The binder covered a patch of bacterial thioredoxin formed by the N-terminal segment, a helix from the middle of the chain and parts of the neighbouring strands. Nonpolar side chains there sat alongside charged ones, so the surface offered both hydrophobic packing and ion pairing.

Target sequence: MSKFGELIDLNIPVLLDFYTEWNEDSKAMNPVLREVAASMGNKVKVIKIDVDKNSQLAEALRVKTLPTLMIYKSGEMKWRQSGEQDAATLVGILKEYV

Starting design, an 89-residue minibinder: SLYSDKENIALMEIQLKYARKNIEYPEVIASMEEIAEKILEGAKKGDEEFFALNMKKFLEIFIYFFGSSKAPEKKKLVKLARIFLKGLN

Predicted complex (target, then binder):
């Protein structure tokens, strides 16, 4: 099983944030993700993926703009969107898969 | 490049067959299929840069998903992917 497979093969929703350290819009997601994690606790897993260190995965998933957010559950993609998101939106979507 | 378009395509087709059997992420398989179509398009048009760009993407994705495999047949395909990738420069 690939490293990616291990990250997303969970029975709880997994929120992925594809980012770079140098992108300001990506940095804006850090407080948002902290708020999501605080709100949902152990009901979700939040994972950040540095695209500079994971360029092959980013290419395979067609990540073209940053940030890009994805929700997986049980190895299946449930939702994806590029651009900044707020915590209330992410919490609302994640609750559908808890 | 050190290897012909035909040799790269033959390797790609074998690798795609293995990927279809072993990757459980339909979105990744769909992406590899699209890249494979672009590789074939590049070969048909004689567009060497487009061919090499997409072949590089294909080989790098294959190595990412299978590069740590211990199965003997997958090790050979990963080794070939690394060799052919170097040959694209």
């Amino acid at each position: 099983m690939s490293k990616f497979g291990e990250l997303i093969d969970l029975n709880i929703p997994v929120l992925l944030d594809f980012y770079t350290e140098w992108n300001e819009d990506s940095k804006a997601m850090n407080p948002v993700l902290r708020e999501v994690a605080a709100s949902m606790g152990n009901k979700v897993k939040v994972i950040k993926i540095d695209v500079d260190k994971n360029s092959q995965l980013a290419e395979a998933l067609r990540v073209k703009t940053l940030p890009t957010l994805m929700i997986y559950k049980s190895g299946e993609m449930k939702w994806r969107q590029s651009g900044e998101q707020d915590a209330a939106t992410l919490v609302g979507i994640l609750k559908e898969y808890v | 490049s050190l290897y012909s378009d035909k040799e790269n395509i033959a390797l790609m087709e074998i690798q795609l067959k293995y990927a279809r059997k072993n990757i459980e992420y339909p979105e990744v398989i769909a992406s590899m299929e699209e890249i494979a179509e672009k590789i074939l398009e590049g070969a048909k048009k004689g567009d060497e840069e487009f061919f090499a760009l997409n072949m590089k993407k294909f080989l790098e994705i294959f190595i990412y998903f299978f590069g740590s495999s211990k199965a003997p047949e997958k090790k050979k395909l990963v080794k070939l992917a690394r060799i052919f990738l170097k040959g694209l420069n």

All structures and outcomes here were computed by a prediction model, and none was measured.

In the starting complex, the binder's second helix lay against target A60, L61, R62, Y72 and M77, and the loop before it reached target F4, G5 and I8. Its third helix covered target S2, F4, Q56, L57, E59 and A60. Each variant added binder mutations to the working design, meaning the best design so far, and was compared with it.

## Variant 1: Y25A+E60P

Binder Y25, in the loop before helix 2, rested on target F4, G5 and I8, while binder E60 in helix 3 grazed target Q56. The variant scored below the starting design. The model could not place it reliably. Alanine removes most of a packing surface and proline tends to break helices, so either mutation could have been responsible.

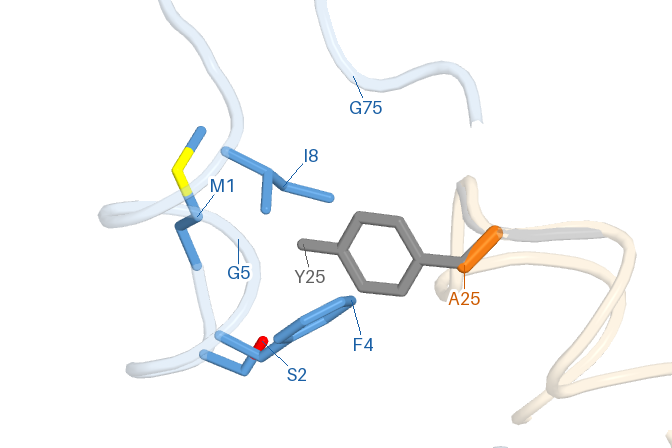
Y25A laid onto the earlier pose near target F4, G5 and I8, with the old side chain gray, the new one orange and target residues blue. Here and below, any dashes link polar atoms that lie close in one sampled model; some don't hold up in repeat predictions, and the text doesn't count them.

## Variant 2: I61V+Y64L

Both mutations shrank side chains on binder helix 3, where I61 lay against target E59 and A60, and Y64 against target F4, Q56 and L57. Together they were predicted to be harmful. No dependable binding pose emerged. Although both replacements were nonpolar, they may have been too small to fill the same space.

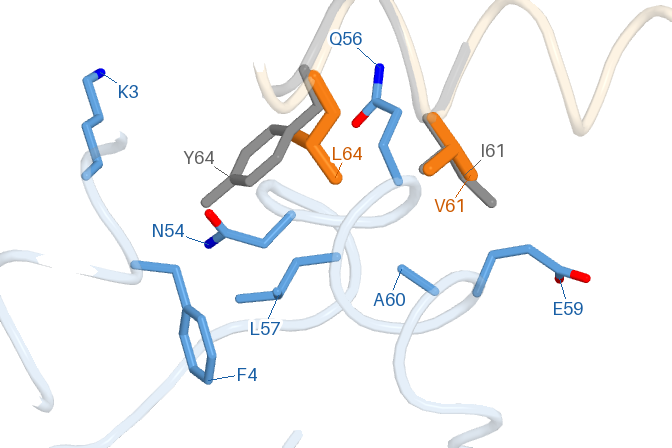
Y64L and I61V laid onto the earlier pose, with target F4, Q56, L57, E59 and A60.

## Variant 3: S31F+E60S

Binder S31 in helix 2 sat against target A60 and hydrogen-bonded to its backbone; binder E60 only brushed target Q56. By the model, this variant was less likely to bind. Its placement was uncertain. A rigid phenyl ring with no hydrogen-bond donor plausibly fitted poorly so near the target backbone, though E60S may have contributed.

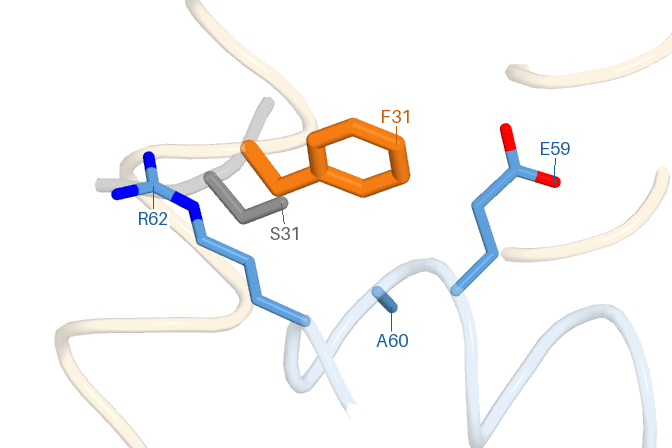
S31F beside target E59, A60 and R62.

## Variant 4: Y25H+K57R

Binder Y25 covered target F4, G5 and I8, and binder K57 in helix 3 formed a salt bridge with target E59. The pair of mutations scored below the working design, and the model settled on no clear arrangement. Histidine is a rather polar partner for a hydrophobic patch, while arginine keeps lysine's charge but changes its geometry. Either difference might have mattered.

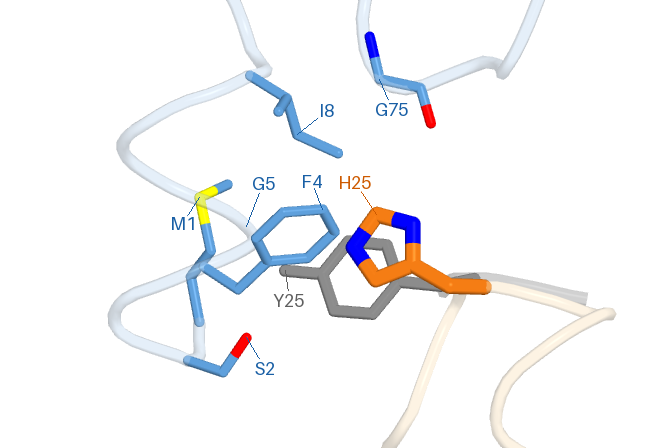
Y25H near target F4, G5 and I8.

## Variant 5: Y25E+E34Y

This variant replaced binder Y25, which lay on target F4, G5 and I8, and binder E34 in helix 2, which paired with target R62. The prediction was that the combination did harm. There was no reliable pose to inspect, but a carboxylate facing nonpolar side chains was a likely cost, as was exchanging an acid beside arginine for a bulky ring.

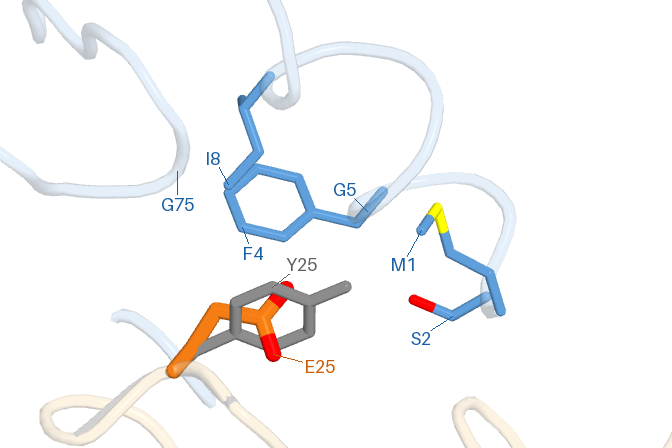
Y25E laid onto the earlier pose, near target F4, G5 and I8.

## Variant 6: Y25L+S68D

Both positions lay in binder loops: Y25 met target F4, G5 and I8, whereas S68, after helix 3, had no lasting target contact. The variant scored far above the starting design and became the working design.

Binder L25 leaned on target F4, and binder D68 had no stable partner in this structure. Leucine suits a nonpolar patch, but these contacts did not explain so large a gain or show which mutation supplied it.

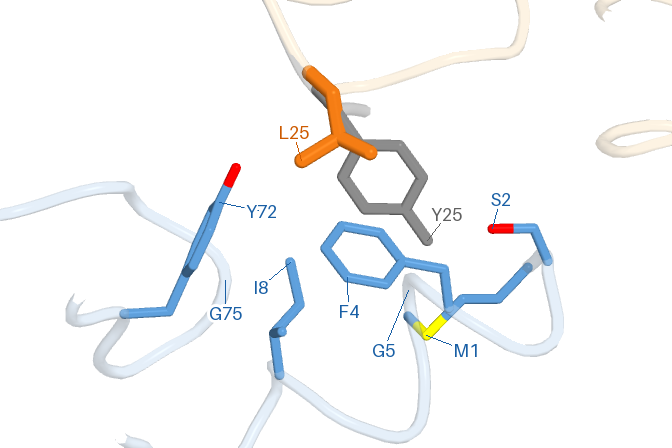
Y25L with target F4, G5, I8 and Y72.

## Variant 7: E24A+E34R

Binder E24, in the loop before helix 2, skimmed target G75, and binder E34 was salt-bridged to target R62. The mutations made binding far less likely in the model.

Binder A24 had no steady contact, and binder R34 pressed its positive charge close to target R62. That arginine lost its backbone hydrogen bond with binder A30 and its packing with binder S31, although binder Y64 gained a hydrogen bond to target N54. Charge repulsion was the likeliest cause.

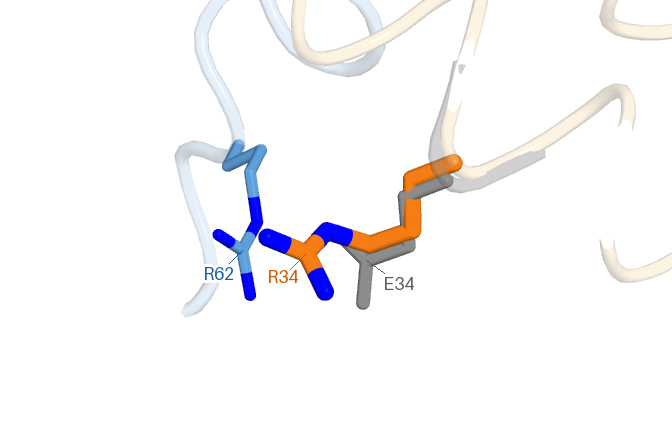
E34R beside target R62.

## Variant 8: E24K+E34D

The same binder glutamates were changed: E24, at the edge of target G75, and E34, paired with target R62. This combination was predicted to be helpful and was carried forward.

Binder D34 kept the salt bridge and also nestled against target R62, while binder K24 still only grazed target G75. Binder F65 lost contact with target A60. The shorter acid may have fitted better, but its effect could not be separated from the charge reversal at position 24.

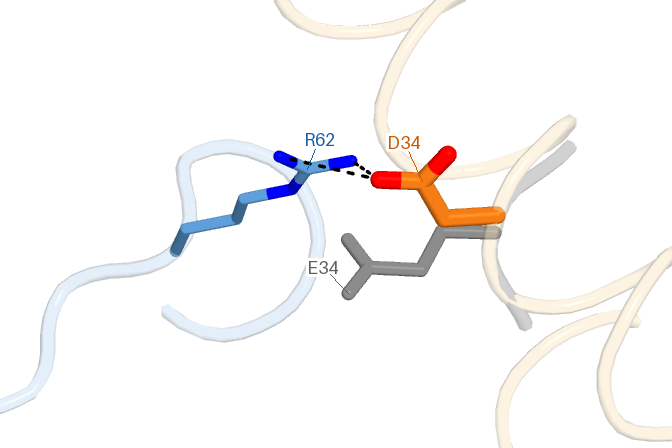
E34D beside target R62.

## Variant 9: E60G+K74A

Binder E60 made only glancing contact with target Q56, and binder K74 in helix 4 made none that lasted. The variant scored far above the working design and replaced it.

Binder G60 and A74 were no more engaged than their predecessors. Elsewhere, binder F65 regained target A60, and binder D34 lost its salt bridge to target R62. Removing a side chain may have let helix 3 settle more comfortably, but the contacts left the size of the gain unexplained.

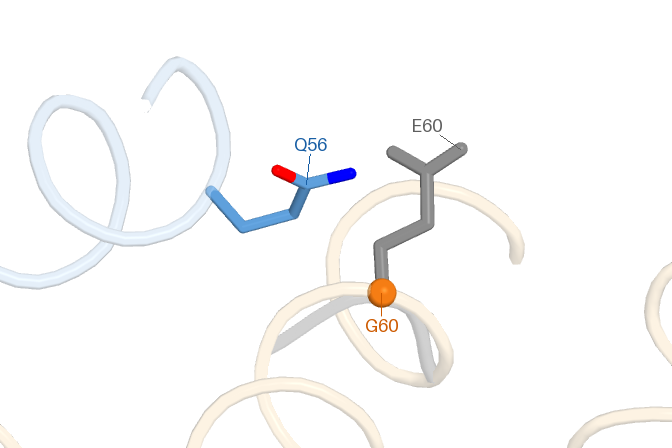
E60G next to target Q56.

## Variant 10: E27N+I61E

Binder E27 in helix 2 hydrogen-bonded to target Y72 and lay against target Y72 and M77; binder I61 covered target E59 and A60. Mutating both was predicted to be very harmful. The model found no trustworthy pose. Glutamate at position 61 would have faced the like charge of target E59, and asparagine may have been too short to reach target Y72.

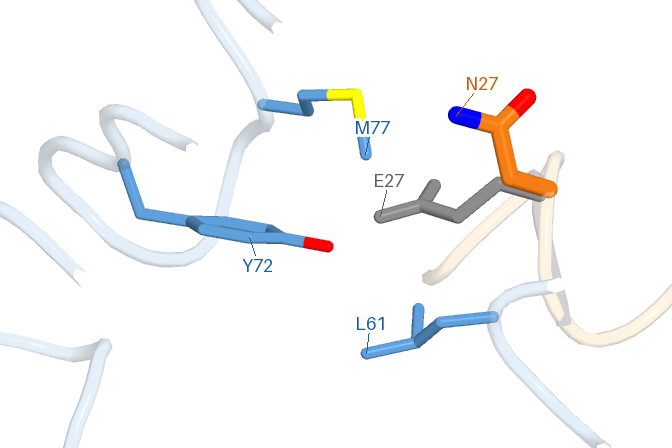
E27N laid onto the earlier pose, with target L61, Y72 and M77.

## Variant 11: L25Y+S69D

In the working design, binder L25 touched target F4 and I8, while binder loop residue S69 had no regular partner. The mutations were predicted to be harmless but brought no gain, and were not kept.

Binder Y25 reached target F4, I8 and G75, and binder D69 stayed unengaged. Binder Y64 picked up target K3 as binder F65 let go of target A60. In this background, either large hydrophobic side chain seemed adequate at position 25.

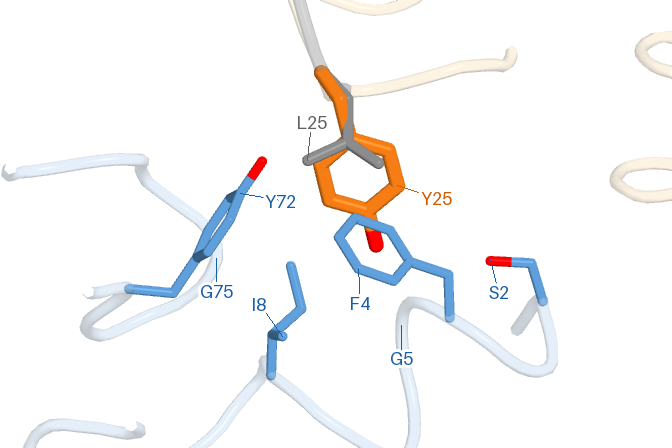
L25Y with target F4, I8 and G75.

## Variant 12: S31A+D68N

Binder S31 hydrogen-bonded to the backbone of target E59 and A60 and sat against target A60 and R62. Binder D68 by now formed a salt bridge with target K3. The variant scored below the working design.

Binder A31 retained the packing without the hydrogen bonds, and binder N68 hardly reached target K3. Either polar loss could have explained the drop, which came despite a restored salt bridge between binder D34 and target R62.

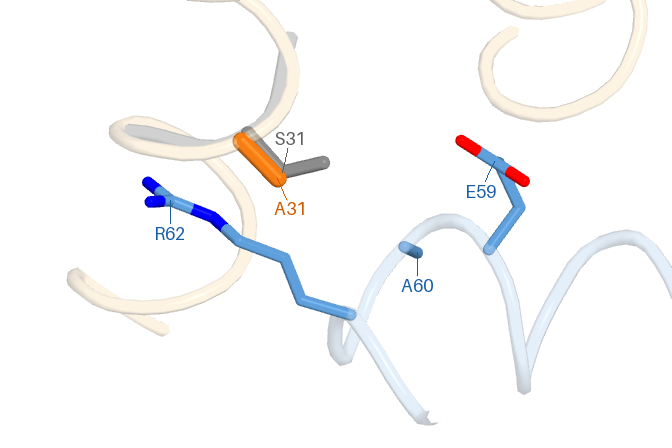
S31A with target E59, A60 and R62.

## Variant 13: L25Y+S31G

Binder L25 rested on target F4 and I8, and binder S31 bonded to the backbone of target E59 and A60. By the model, the variant was about as likely to bind as the working design, which stayed in place.

Binder Y25 kept the packing and hydrogen-bonded to target D9, whereas binder G31 barely met the target. Binder K24 and D34 gained salt bridges to target D9 and R62, respectively, while binder V28, A30 and Y64 lost contacts. The gains may have offset the losses.

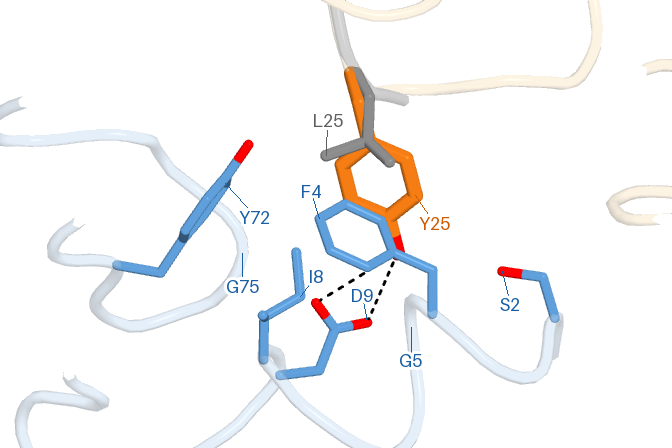
L25Y with target F4, I8 and D9.

## Variant 14: I61K+D68N

Binder I61 lay over target E59 and A60, and binder D68 paired with target K3. This variant scored far below the working design, with no convincing placement. Although lysine might have paired with target E59, the site appeared to prefer compact nonpolar bulk to a charge of either sign. D68N may have added to the loss.

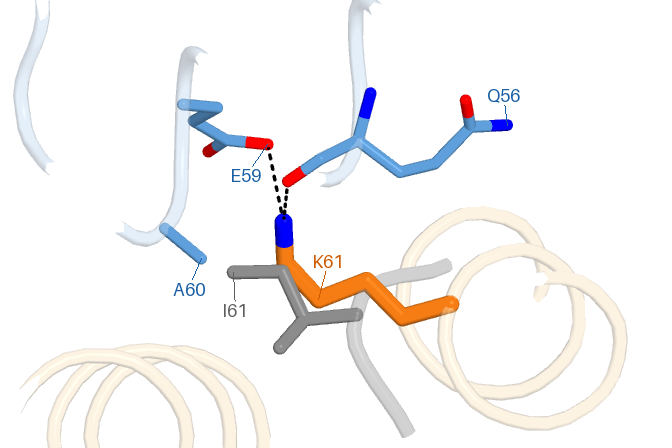
I61K near target Q56, E59 and A60.

## Variant 15: D34W+G60Y

Large aromatic residues replaced binder D34 and G60, which only brushed target R62 and Q56, respectively. The model rated binding far less likely.

Each ring packed against the target residue its predecessor had brushed, but binder L25 lost target I8 and binder F65 lost target A60. The added bulk probably shifted the binder, trading contacts elsewhere for less useful local ones.

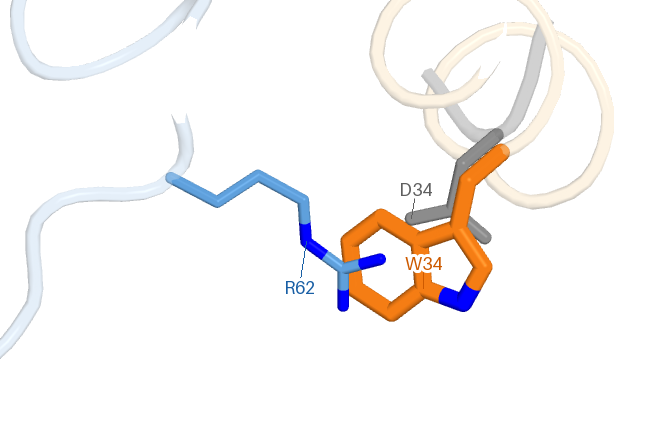
D34W beside target R62.

## Variant 16: S31G+I35A

Both mutations trimmed binder helix 2, where S31 bonded to the backbone of target E59 and A60 and I35 lightly touched target E59. They were predicted to be strongly harmful.

Binder G31 made only faint contact, and binder A35 none that persisted. Binder E27 gained target L61, but binder A30, Y64 and F65 lost their links to target R62, F4 and A60, respectively. Since S31G had been tolerated alongside L25Y, either that partner had compensated or binder I35 helped support the fold.

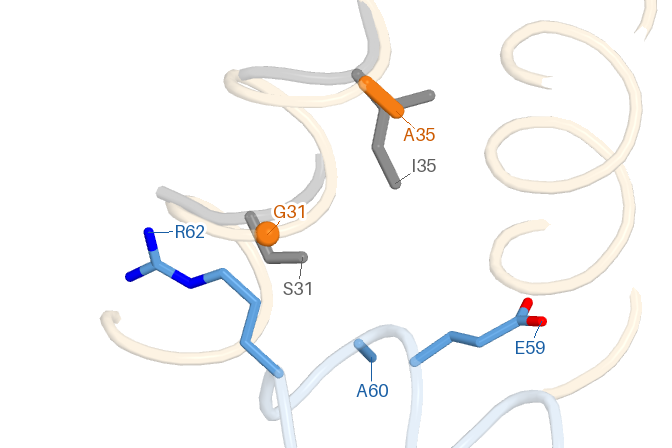
S31G and I35A with target E59, A60 and R62.

## Variant 17: S31Q+G67E

Binder S31 held the backbone of target E59 and A60, while binder G67, in the loop after helix 3, had no consistent target contact. The variant scored above the working design and took its place.

Binder Q31 hydrogen-bonded to the backbone of target E59 and the side chains of target E59 and R62, while still lying against target A60 and R62. Binder E67 formed a salt bridge with target K3, and binder D34 recovered its bridge to target R62. Glutamine's flexible polar reach and the added acid could both have helped.

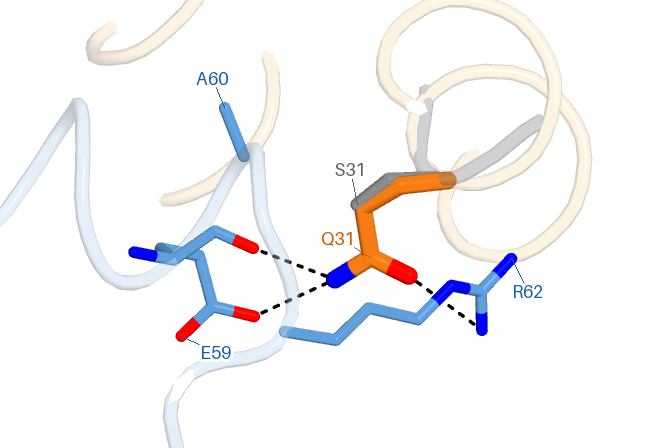
S31Q with target E59, A60 and R62.

## What the predictions favored

Variant 17 was the best design overall. It carried E24K+Y25L+S31Q+E34D+E60G+G67E+S68D+K74A, scored far above the start and had a confidently predicted interface.

Final sequence: SLYSDKENIALMEIQLKYARKNIKLPEVIAQMEDIAEKILEGAKKGDEEFFALNMKKFLGIFIYFFEDSKAPEAKKLVKLARIFLKGLN

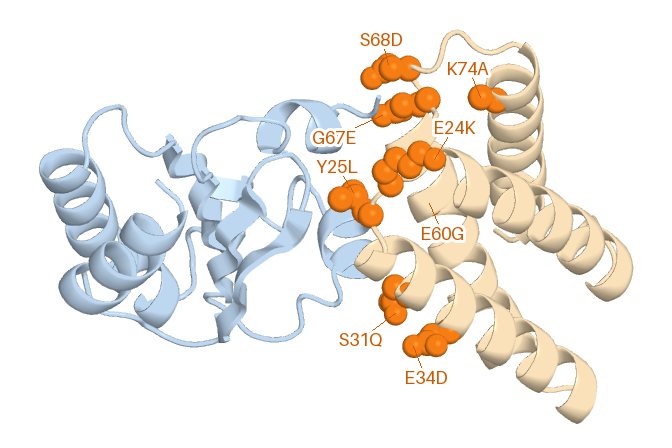
The final complex, with the target pale blue, the binder pale orange and side chains that differ from the start as orange spheres.

The predictions favored nonpolar cover for the target's hydrophobic surface: leucine or tyrosine at binder position 25 over target F4 and I8, and binder V28, I61 and F65 around target A60. Binder Y64 extended this cover to target Q56 and L57.

Around that core, they favored complementary polar groups. Binder Q31 linked target E59 and R62, binder A30 made a backbone hydrogen bond with target R62, and binder E27 bonded to target Y72. Acids at binder positions 34 and 67 faced target R62 and K3, while binder K57 faced target E59. Glycine at binder position 60 accompanied a large gain that direct contacts did not explain.

Variants scored lower when they carried a charge at binder position 61, smaller residues at 61 and 64 together, arginine or a large ring at 34, phenylalanine at 31, proline or tyrosine at 60, or alanine, histidine or glutamate at 25. Because every variant paired two mutations, these single-position preferences remained inferences.